The target was the histidine phosphotransferase ChpT from Roseobacteraceae.

Target sequence: MTSYTAKLASLIASRICHDLISPVGAIANGLELMSLGGASNGGPELALVTESCDYASARIRFFRIAFGAATDKAMVSRNEVVAVLQTLGAAGRVSYDWAPGGDLPRREVQLALLALQCVEAALPRGGEICIEYQPGHWSVTGLSDRIAPDPAQWQQMERIAVAPVPESEEPVVAPNHVQFVLLPLLARELGRRPAVEEAKGRLTLTV

Starting binder sequence: DDDDDDDDDDDRIEELLEILEDLLKDILELFDDFEDVEGFAFSEIMKEEFKEEFKKLSRGNPILGRVFDKIFRL

Structure prediction before any mutation:
């Protein structure tokens, strides 16, 4: 019988493969078109390839922090986080405002990036996400003309935050929403508990 | 001048292919960051799943076929 932890890791793997194959496909399509065009530079095709390479690289770095193994002593550069989020934001419908002014322990940044994904899932039309930190406390706020959190996902996060999950259970989450399981598990390990507050045009996740 | 552009475009495409190769290697290294869990070889499963998806993308594209062969042949 495959354990809960092994099933969760498989969902993470599916998420990563699915999310990375798309920009790789865009690069492949752009290169094919440039090859068929002969001597033509194909300016739009070159821009597509370049932007897709940048996006894929940023997504890899994002996943390494958000889903990878962490040590308590590792630090993550502020400049690296900002650069990653700027590249991801430029390709999508969400802009990110990373307020922390310095480098932070990797587990703190991991917590923030998981929280950020949870908030982003509630912004179907995109918007802005502001990420604020005080020692031991993240406040991640989504701002949008439409806030649409899925109650089942947020209820699952709360259930996991308050009680251990038996290894015999199945994770009840799609790969693209695995953050709703990972966040409360990490938060418990760190002695913290996620909480959410919704208002018109705004959703704030604290952890 | 226009005729010389053919050689410049070929060099540029080869440069971009090298960047794609490096990106694919980075993706495979990301999968290596996952440890085995209870004898479950996650890195190998992730690499095989990604290999199959890239194989679909490379079908009928000789440029990508060369990249596929280079990256996934041992």
């Amino acid at each position: 019988m495959t354990s809960y932890t092994a099933k969760l890791a498989s969902l993470i793997a599916s998420r990563i493969c699915h999310d990375l194959i798309s920009p790789v496909g865009a690069i492949a399509n752009g290169l094919e078109l440039m090859s068929l065009g002969g001597a033509s530079n194909g300016g739009p095709e070159l821009a597509l390839v370049t932007e897709s390479c940048d996006y894929a690289s940023a997504r890899i770095r994002f996943f390494r922090i958000a889903f990878g193994a962490a040590t308590d002593k590792a630090m993550v550069s502020r400049n690296e986080v900002v650069a990653v989020l700027q590249t991801l934001g430029a390709a999508g419908r969400v802009s990110y405002d990373w307020a922390p002014g310095g480098d932070l322990p990797r587990r703190e940044v991991q917590l923030a990036l998981l929280a950020l994904q949870c908030v982003e899932a509630a912004l179907p039309r995109g918007g802005e996400i502001c990420i604020e930190y005080q020692p031991g406390h993240w406040s991640v706020t989504g701002l949008s003309d439409r806030i649409a959190p899925d109650p089942a996902q947020w209820q699952q996060m709360e259930r996991i935050a308050v009680a251990p999950v038996p290894e015999s259970e199945e994770p009840v989450v799609a790969p693209n929403h695995v953050q709703f399981v990972l966040l409360p598990l990490l938060a418990r390990e760190l002695g913290r508990r996620p909480a959410v507050e919704e208002a018109k045009g705004r959703l704030t996740l604290t952890v | 001048d226009d005729d010389d552009d053919d050689d410049d475009d070929d060099d540029r495409i080869e440069e971009l292919l090298e960047i794609l190769e490096d990106l694919l290697k980075d993706i495979l290294e990301l999968f290596d960051d996952f440890e085995d869990v209870e004898g479950f070889a996650f890195s190998e499963i992730m690499k095989e799943e990604f290999k199959e998806e890239f194989k679909k993308l490379s079908r009928g594209n000789p440029i990508l076929g060369r990249v596929f062969d280079k990256i996934f042949r041992l």

All structures and changes in binding described here were predicted computationally, and none was confirmed by measurement.

In the first round, the binder mutation D7L was predicted to bind about as well as the starting design. Neither aspartate nor leucine made a lasting contact with the target from this position early in helix 1, so the added hydrophobic surface apparently had nothing to cover. The starting design remained the baseline.

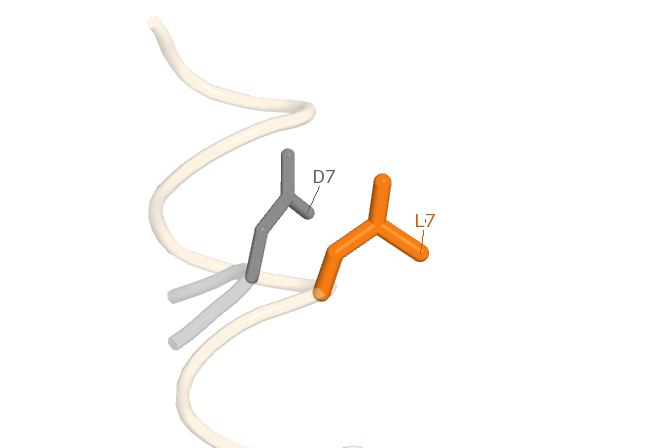
D7L, with the old binder laid onto the new pose and no target residue near enough to draw; close-ups show old side chains in gray, new ones in orange and target residues in blue. In every panel, a dashed line is a polar contact in that particular model; the text goes by what most predictions agree on, which may be fewer bonds.

With L16E/L17M, recognition of the target was predicted to deteriorate. In helix 1 of the binder, L16 had rested against target L31, M34 and V49, and L17 against target L31. The glutamate retained only L31, and the methionine found no stable partner. Placing a charge against this nonpolar patch was a plausible cost, although the two effects could not be separated. Both mutations were discarded.

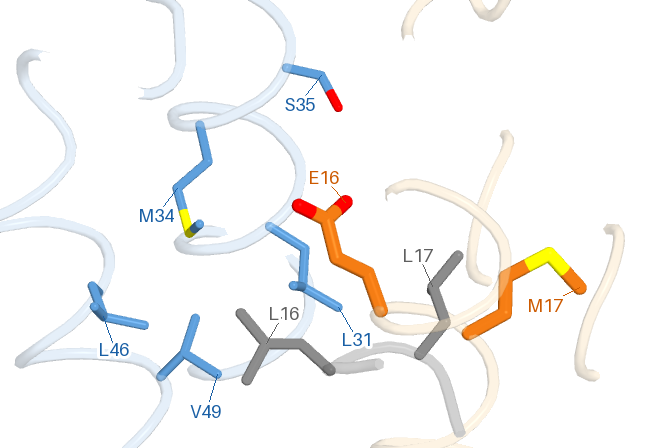
L16E/L17M, shown with target L31, M34, S35, L46 and V49.

L30H/E38H was expected to weaken the complex. Binder L30, in helix 1, had lain against target I16, F63 and R64, whereas the histidine met I60 and R64. In the following loop, binder E38 gave up a hydrogen bond to target S3, and its replacement touched A9. Either the lost hydrophobic packing or the lost hydrogen bond could have been responsible, and the baseline was unchanged.

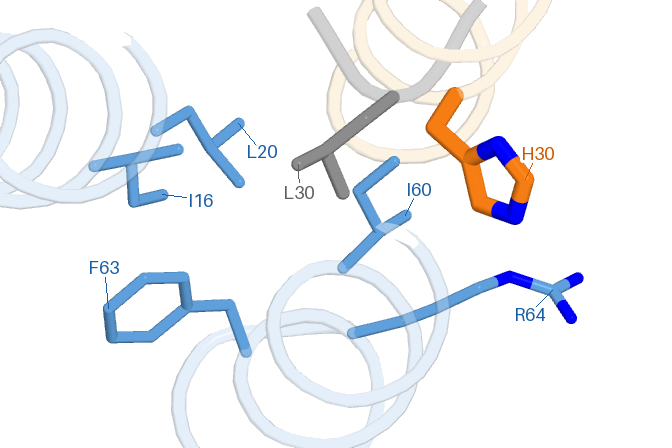
L30H, shown with target I16, L20, I60, F63 and R64.

Given L23F, predicted binding was diminished. The leucine, midway along binder helix 1, had fitted against target A56 and S57, while the phenylalanine lay against target I27 and C53 instead. Binder R12 and I13 also lost their packing with target L46 and M34, respectively. The ring may have been too bulky for a spot where small target residues let the helices approach closely. Leucine was retained.

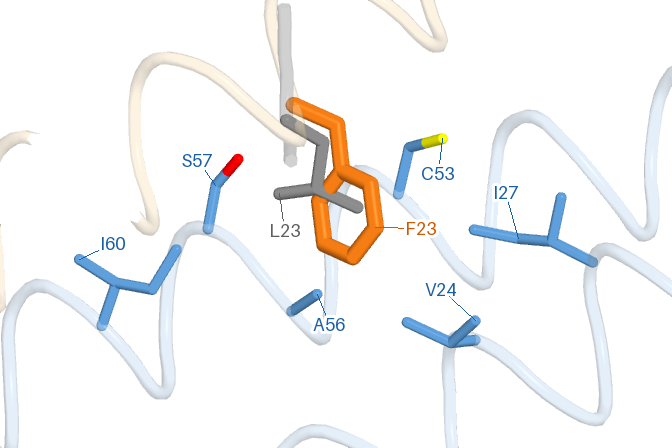
L23F, shown with target V24, I27, C53, A56, S57 and I60.

As a variant of the baseline, L20E was modelled to be a weaker binder. Both side chains at this helix 1 position touched target I27, so the contacts alone did not explain the decline. The likely difficulty was chemical, since a carboxylate is costly to remove from water and an isoleucine offers it no polar partner. The mutation was not kept.

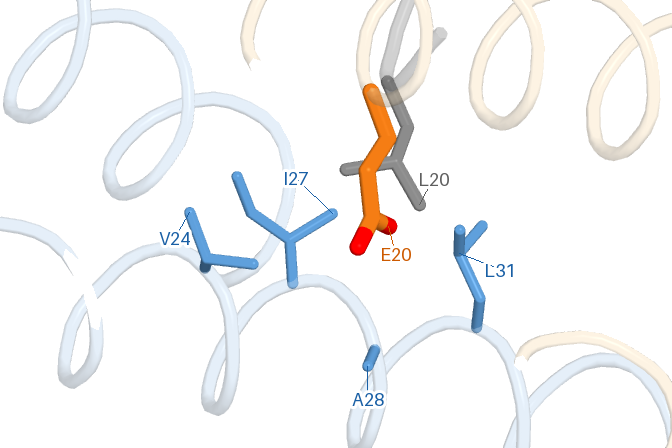
L20E, shown with target V24, I27, A28 and L31.

With D36F/L64F, recognition was predicted to improve. Binder D36, in the loop after helix 1, had made no persistent contact, but the phenylalanine reached target L182. In binder helix 3, L64 had touched target A28, and F64 covered V24 as well. Each ring thus found additional nonpolar surface, although some packing elsewhere was lost, including that of binder F50 and E53 on target I21. The gain could not be assigned to either mutation alone, and the pair entered the baseline together.

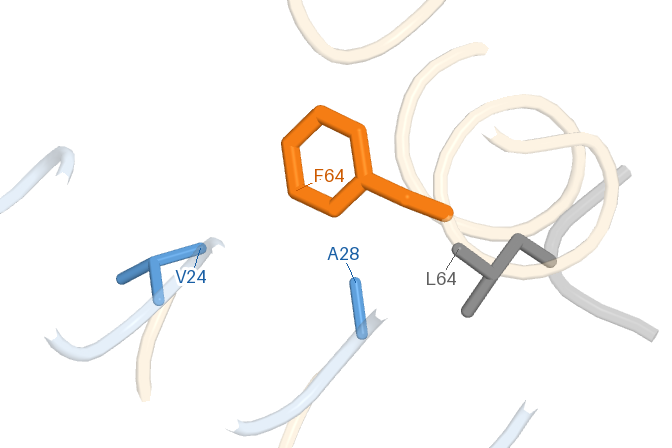
L64F, shown with target V24 and A28.

F50W was expected to weaken the complex relative to this new baseline. In binder helix 2, F50 had contacted target C17, and the tryptophan extended to target L20 and I21 too. Elsewhere, however, binder L17, L23 and F42 lost contact with target L31, C53 and T5, respectively. The larger ring may have won its local packing by disturbing the fit of the rest of the binder, and it was not adopted.

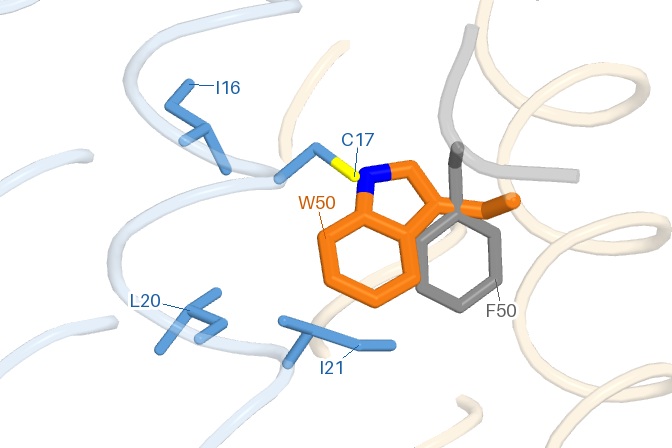
F50W, shown with target I16, C17, L20 and I21.

For L57A, the prediction was diminished binding. Near the end of binder helix 2, the leucine had covered target V24 and G25, whereas the alanine only grazed target I21. Glycine leaves an open spot on a helix surface that a partner's side chain can fill, and a methyl group was probably too short to do so. L57 stayed in place.

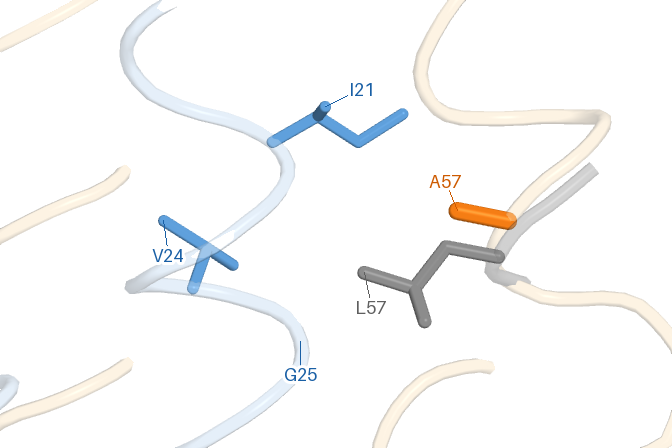
L57A, shown with target I21, V24 and G25.

The D26S variant was predicted to be about as effective a binder as the baseline. Aspartate and serine both touched target I60 from binder helix 1, and the only loss was the packing of binder M46 on target I12. The negative charge therefore appeared to contribute little here. With no clear gain, the mutation was not carried forward.

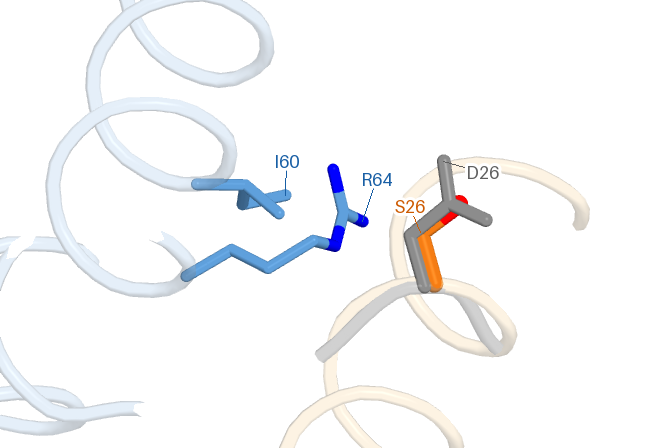
D26S, shown with target I60 and R64.

When E53L/N61K was introduced, modelled recognition deteriorated. In binder helix 2, the leucine extended the contact of E53 with target C17 to include H18 and I21. In the next loop, binder N61 had formed hydrogen bonds with target N29, E32 and the backbone of A28. The lysine kept the bond to N29 but merely lay against E32, despite their opposite charges. Losing the arrangement around the compact amide may have outweighed the new packing, though neither mutation was tested alone. Both were set aside.

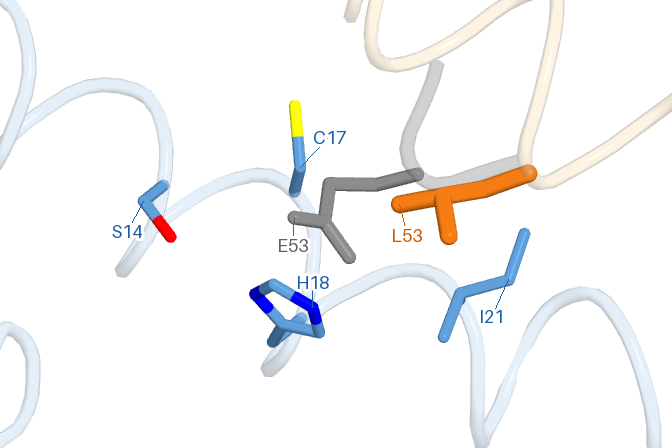
E53L, shown with target S14, C17, H18 and I21.

F34S was expected to strengthen the complex. In the loop after binder helix 1, the phenylalanine had packed against target I12, I16, F67 and G68. The serine gave up this packing and formed a hydrogen bond with the backbone of target F67. Its neighbors gained as well: binder E35 bonded to the backbone of target A70 and formed a salt bridge with R107, while binder F36 reached target L114. Replacing the ring with a small polar group seemed to let the loop settle more favorably. F34S joined the baseline.

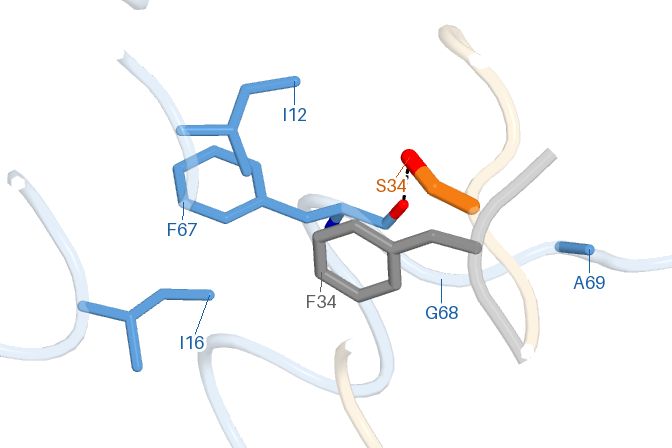
F34S, shown with target I12, I16, F67, G68 and A69.

Given L20V, predicted binding was greatly diminished. The valine in helix 1 still touched target I27, but distant contacts disappeared, including that of binder F36 with target L114 and the hydrogen bond from binder N61 to the backbone of target A28. Valine is shorter than leucine and branches next to the backbone, which suits a helix less well, so it may have altered how helix 1 sat on the target. The baseline kept its leucine.

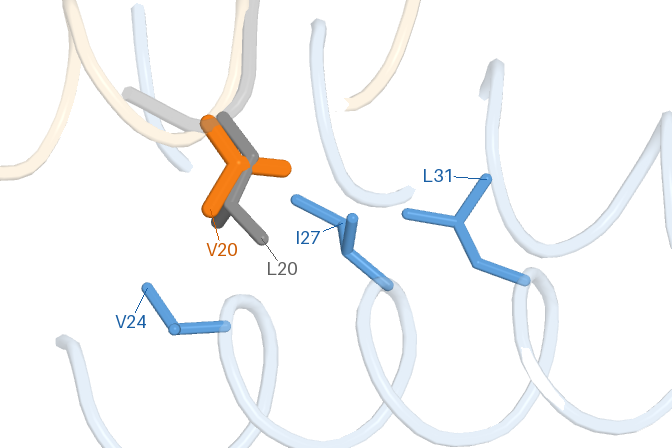
L20V, shown with target V24, I27 and L31.

The L20I variant was modelled to be a weaker binder than the baseline. The isoleucine touched target L31 in addition to I27, but binder L17 lost its own contact with L31, and binder N61 its hydrogen bond to target E32. Together with the glutamate and valine results, this suggested that the position needed both the nonpolar character and the shape of leucine. Isoleucine matched its volume but shared the early branching of valine, and it too was discarded.

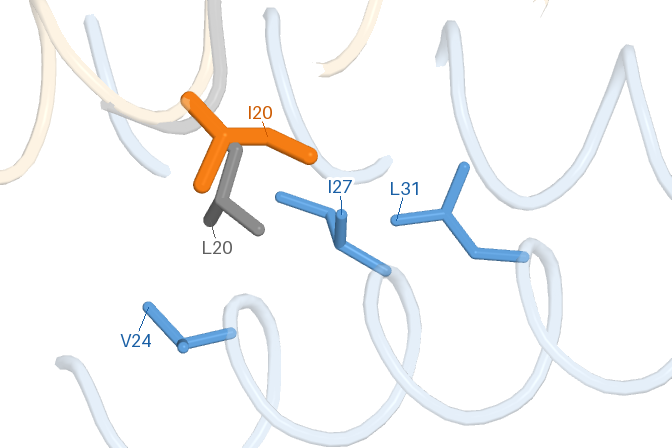
L20I, shown with target V24, I27 and L31.

With F64N, recognition was predicted to deteriorate sharply. The asparagine in binder helix 3 retained the contact with target A28 but no longer reached V24, and binder F36 lost its packing on target L114 and L186. A small polar amide was probably a poor cover for this nonpolar surface. The result supported a large hydrophobic residue here, without showing how much of the earlier gain had come from L64F. F64 was kept.

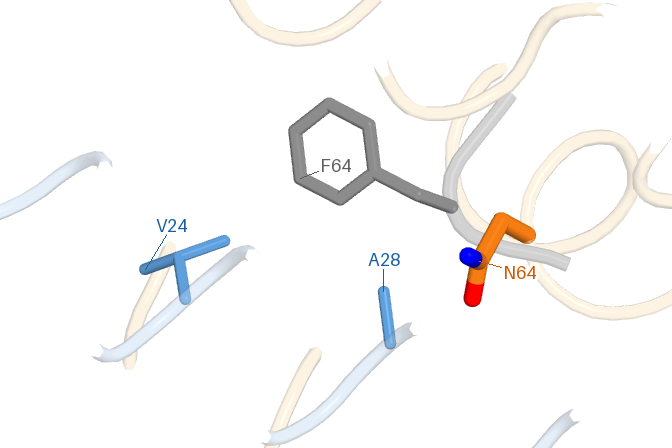
F64N, shown with target V24 and A28.

F42E was expected to strengthen the complex. Near the start of binder helix 2, the phenylalanine had touched target M1, T5, A6 and A9. The glutamate kept all but A6, which was taken up by binder I45, while binder V37 lost contact with target T5. No new salt bridge or hydrogen bond appeared, so the contacts did not clearly explain the gain. This site by the target's N-terminus may have been exposed enough to favor a charged side chain. F42E was added to the baseline.

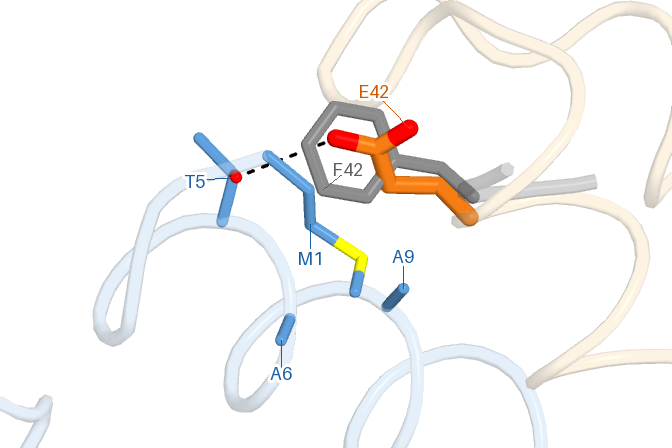
F42E, shown with target M1, T5, A6 and A9.

For L16T/F50W, predicted binding was greatly diminished. Binder L16 had packed against target L31, M34 and V49, and binder F50 against target C17, but the variant could not be placed reliably on the target, so its contacts were unknown. Tryptophan had already been unfavorable alone on an earlier baseline, and a short, polar threonine may have compounded the problem by leaving the hydrophobic patch uncovered. Neither mutation was retained.

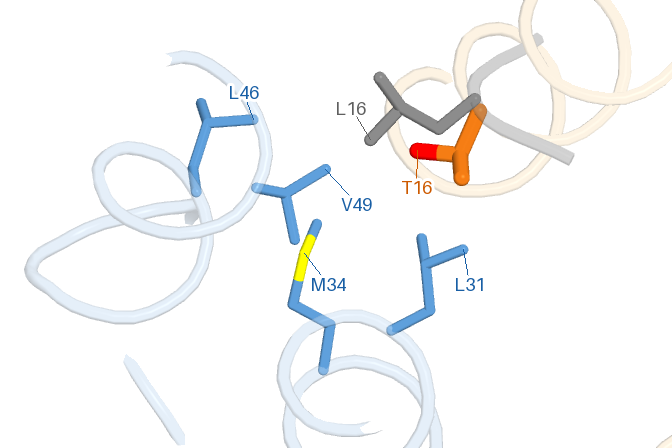
L16T, with the variant laid onto the earlier design's pose, shown with target L31, M34, L46 and V49.

The best design overall carried F34S/D36F/F42E/L64F. It was predicted to bind far better than the starting design, and its interface was modelled with confidence.

Final binder sequence: DDDDDDDDDDDRIEELLEILEDLLKDILELFDDSEFVEGFAESEIMKEEFKEEFKKLSRGNPIFGRVFDKIFRL

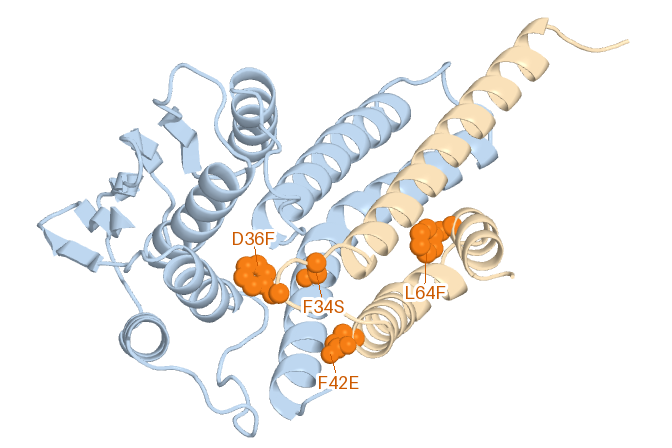
The final complex, with the target in pale blue, the binder in pale orange and the side chains that differ from the start as orange spheres.

Taken together, the predictions favored a binder that covered the nonpolar faces of the ChpT helices with closely fitted side chains. In binder helix 1, this meant leucine at position 20 against target I27 and at position 23 against target C53, A56, S57 and I60. Leucines at binder positions 16, 17 and 30 also appeared preferable, although they were changed only in paired mutations. Around target V24, G25 and A28, the predictions favored the reach of binder L57 and a large hydrophobic residue such as F64. Binder F50 suited the surface at target C17, and N61 supplied hydrogen bonds near target A28 and E32.

In the loop after helix 1, the favored arrangement combined a small polar residue at binder position 34 with E35 paired to target R107 and F36 against target F67, L114, L182 and L186, although E35 also lay near the like charge of target E189. Glutamate was preferred to phenylalanine at binder position 42, while the changes tried at positions 7 and 26 made little difference. The predictions argued against charged or polar groups on the central hydrophobic patches, branching next to the backbone at binder position 20, truncation at 57, and larger rings at 23 and 50, even where a substitute touched more of the target.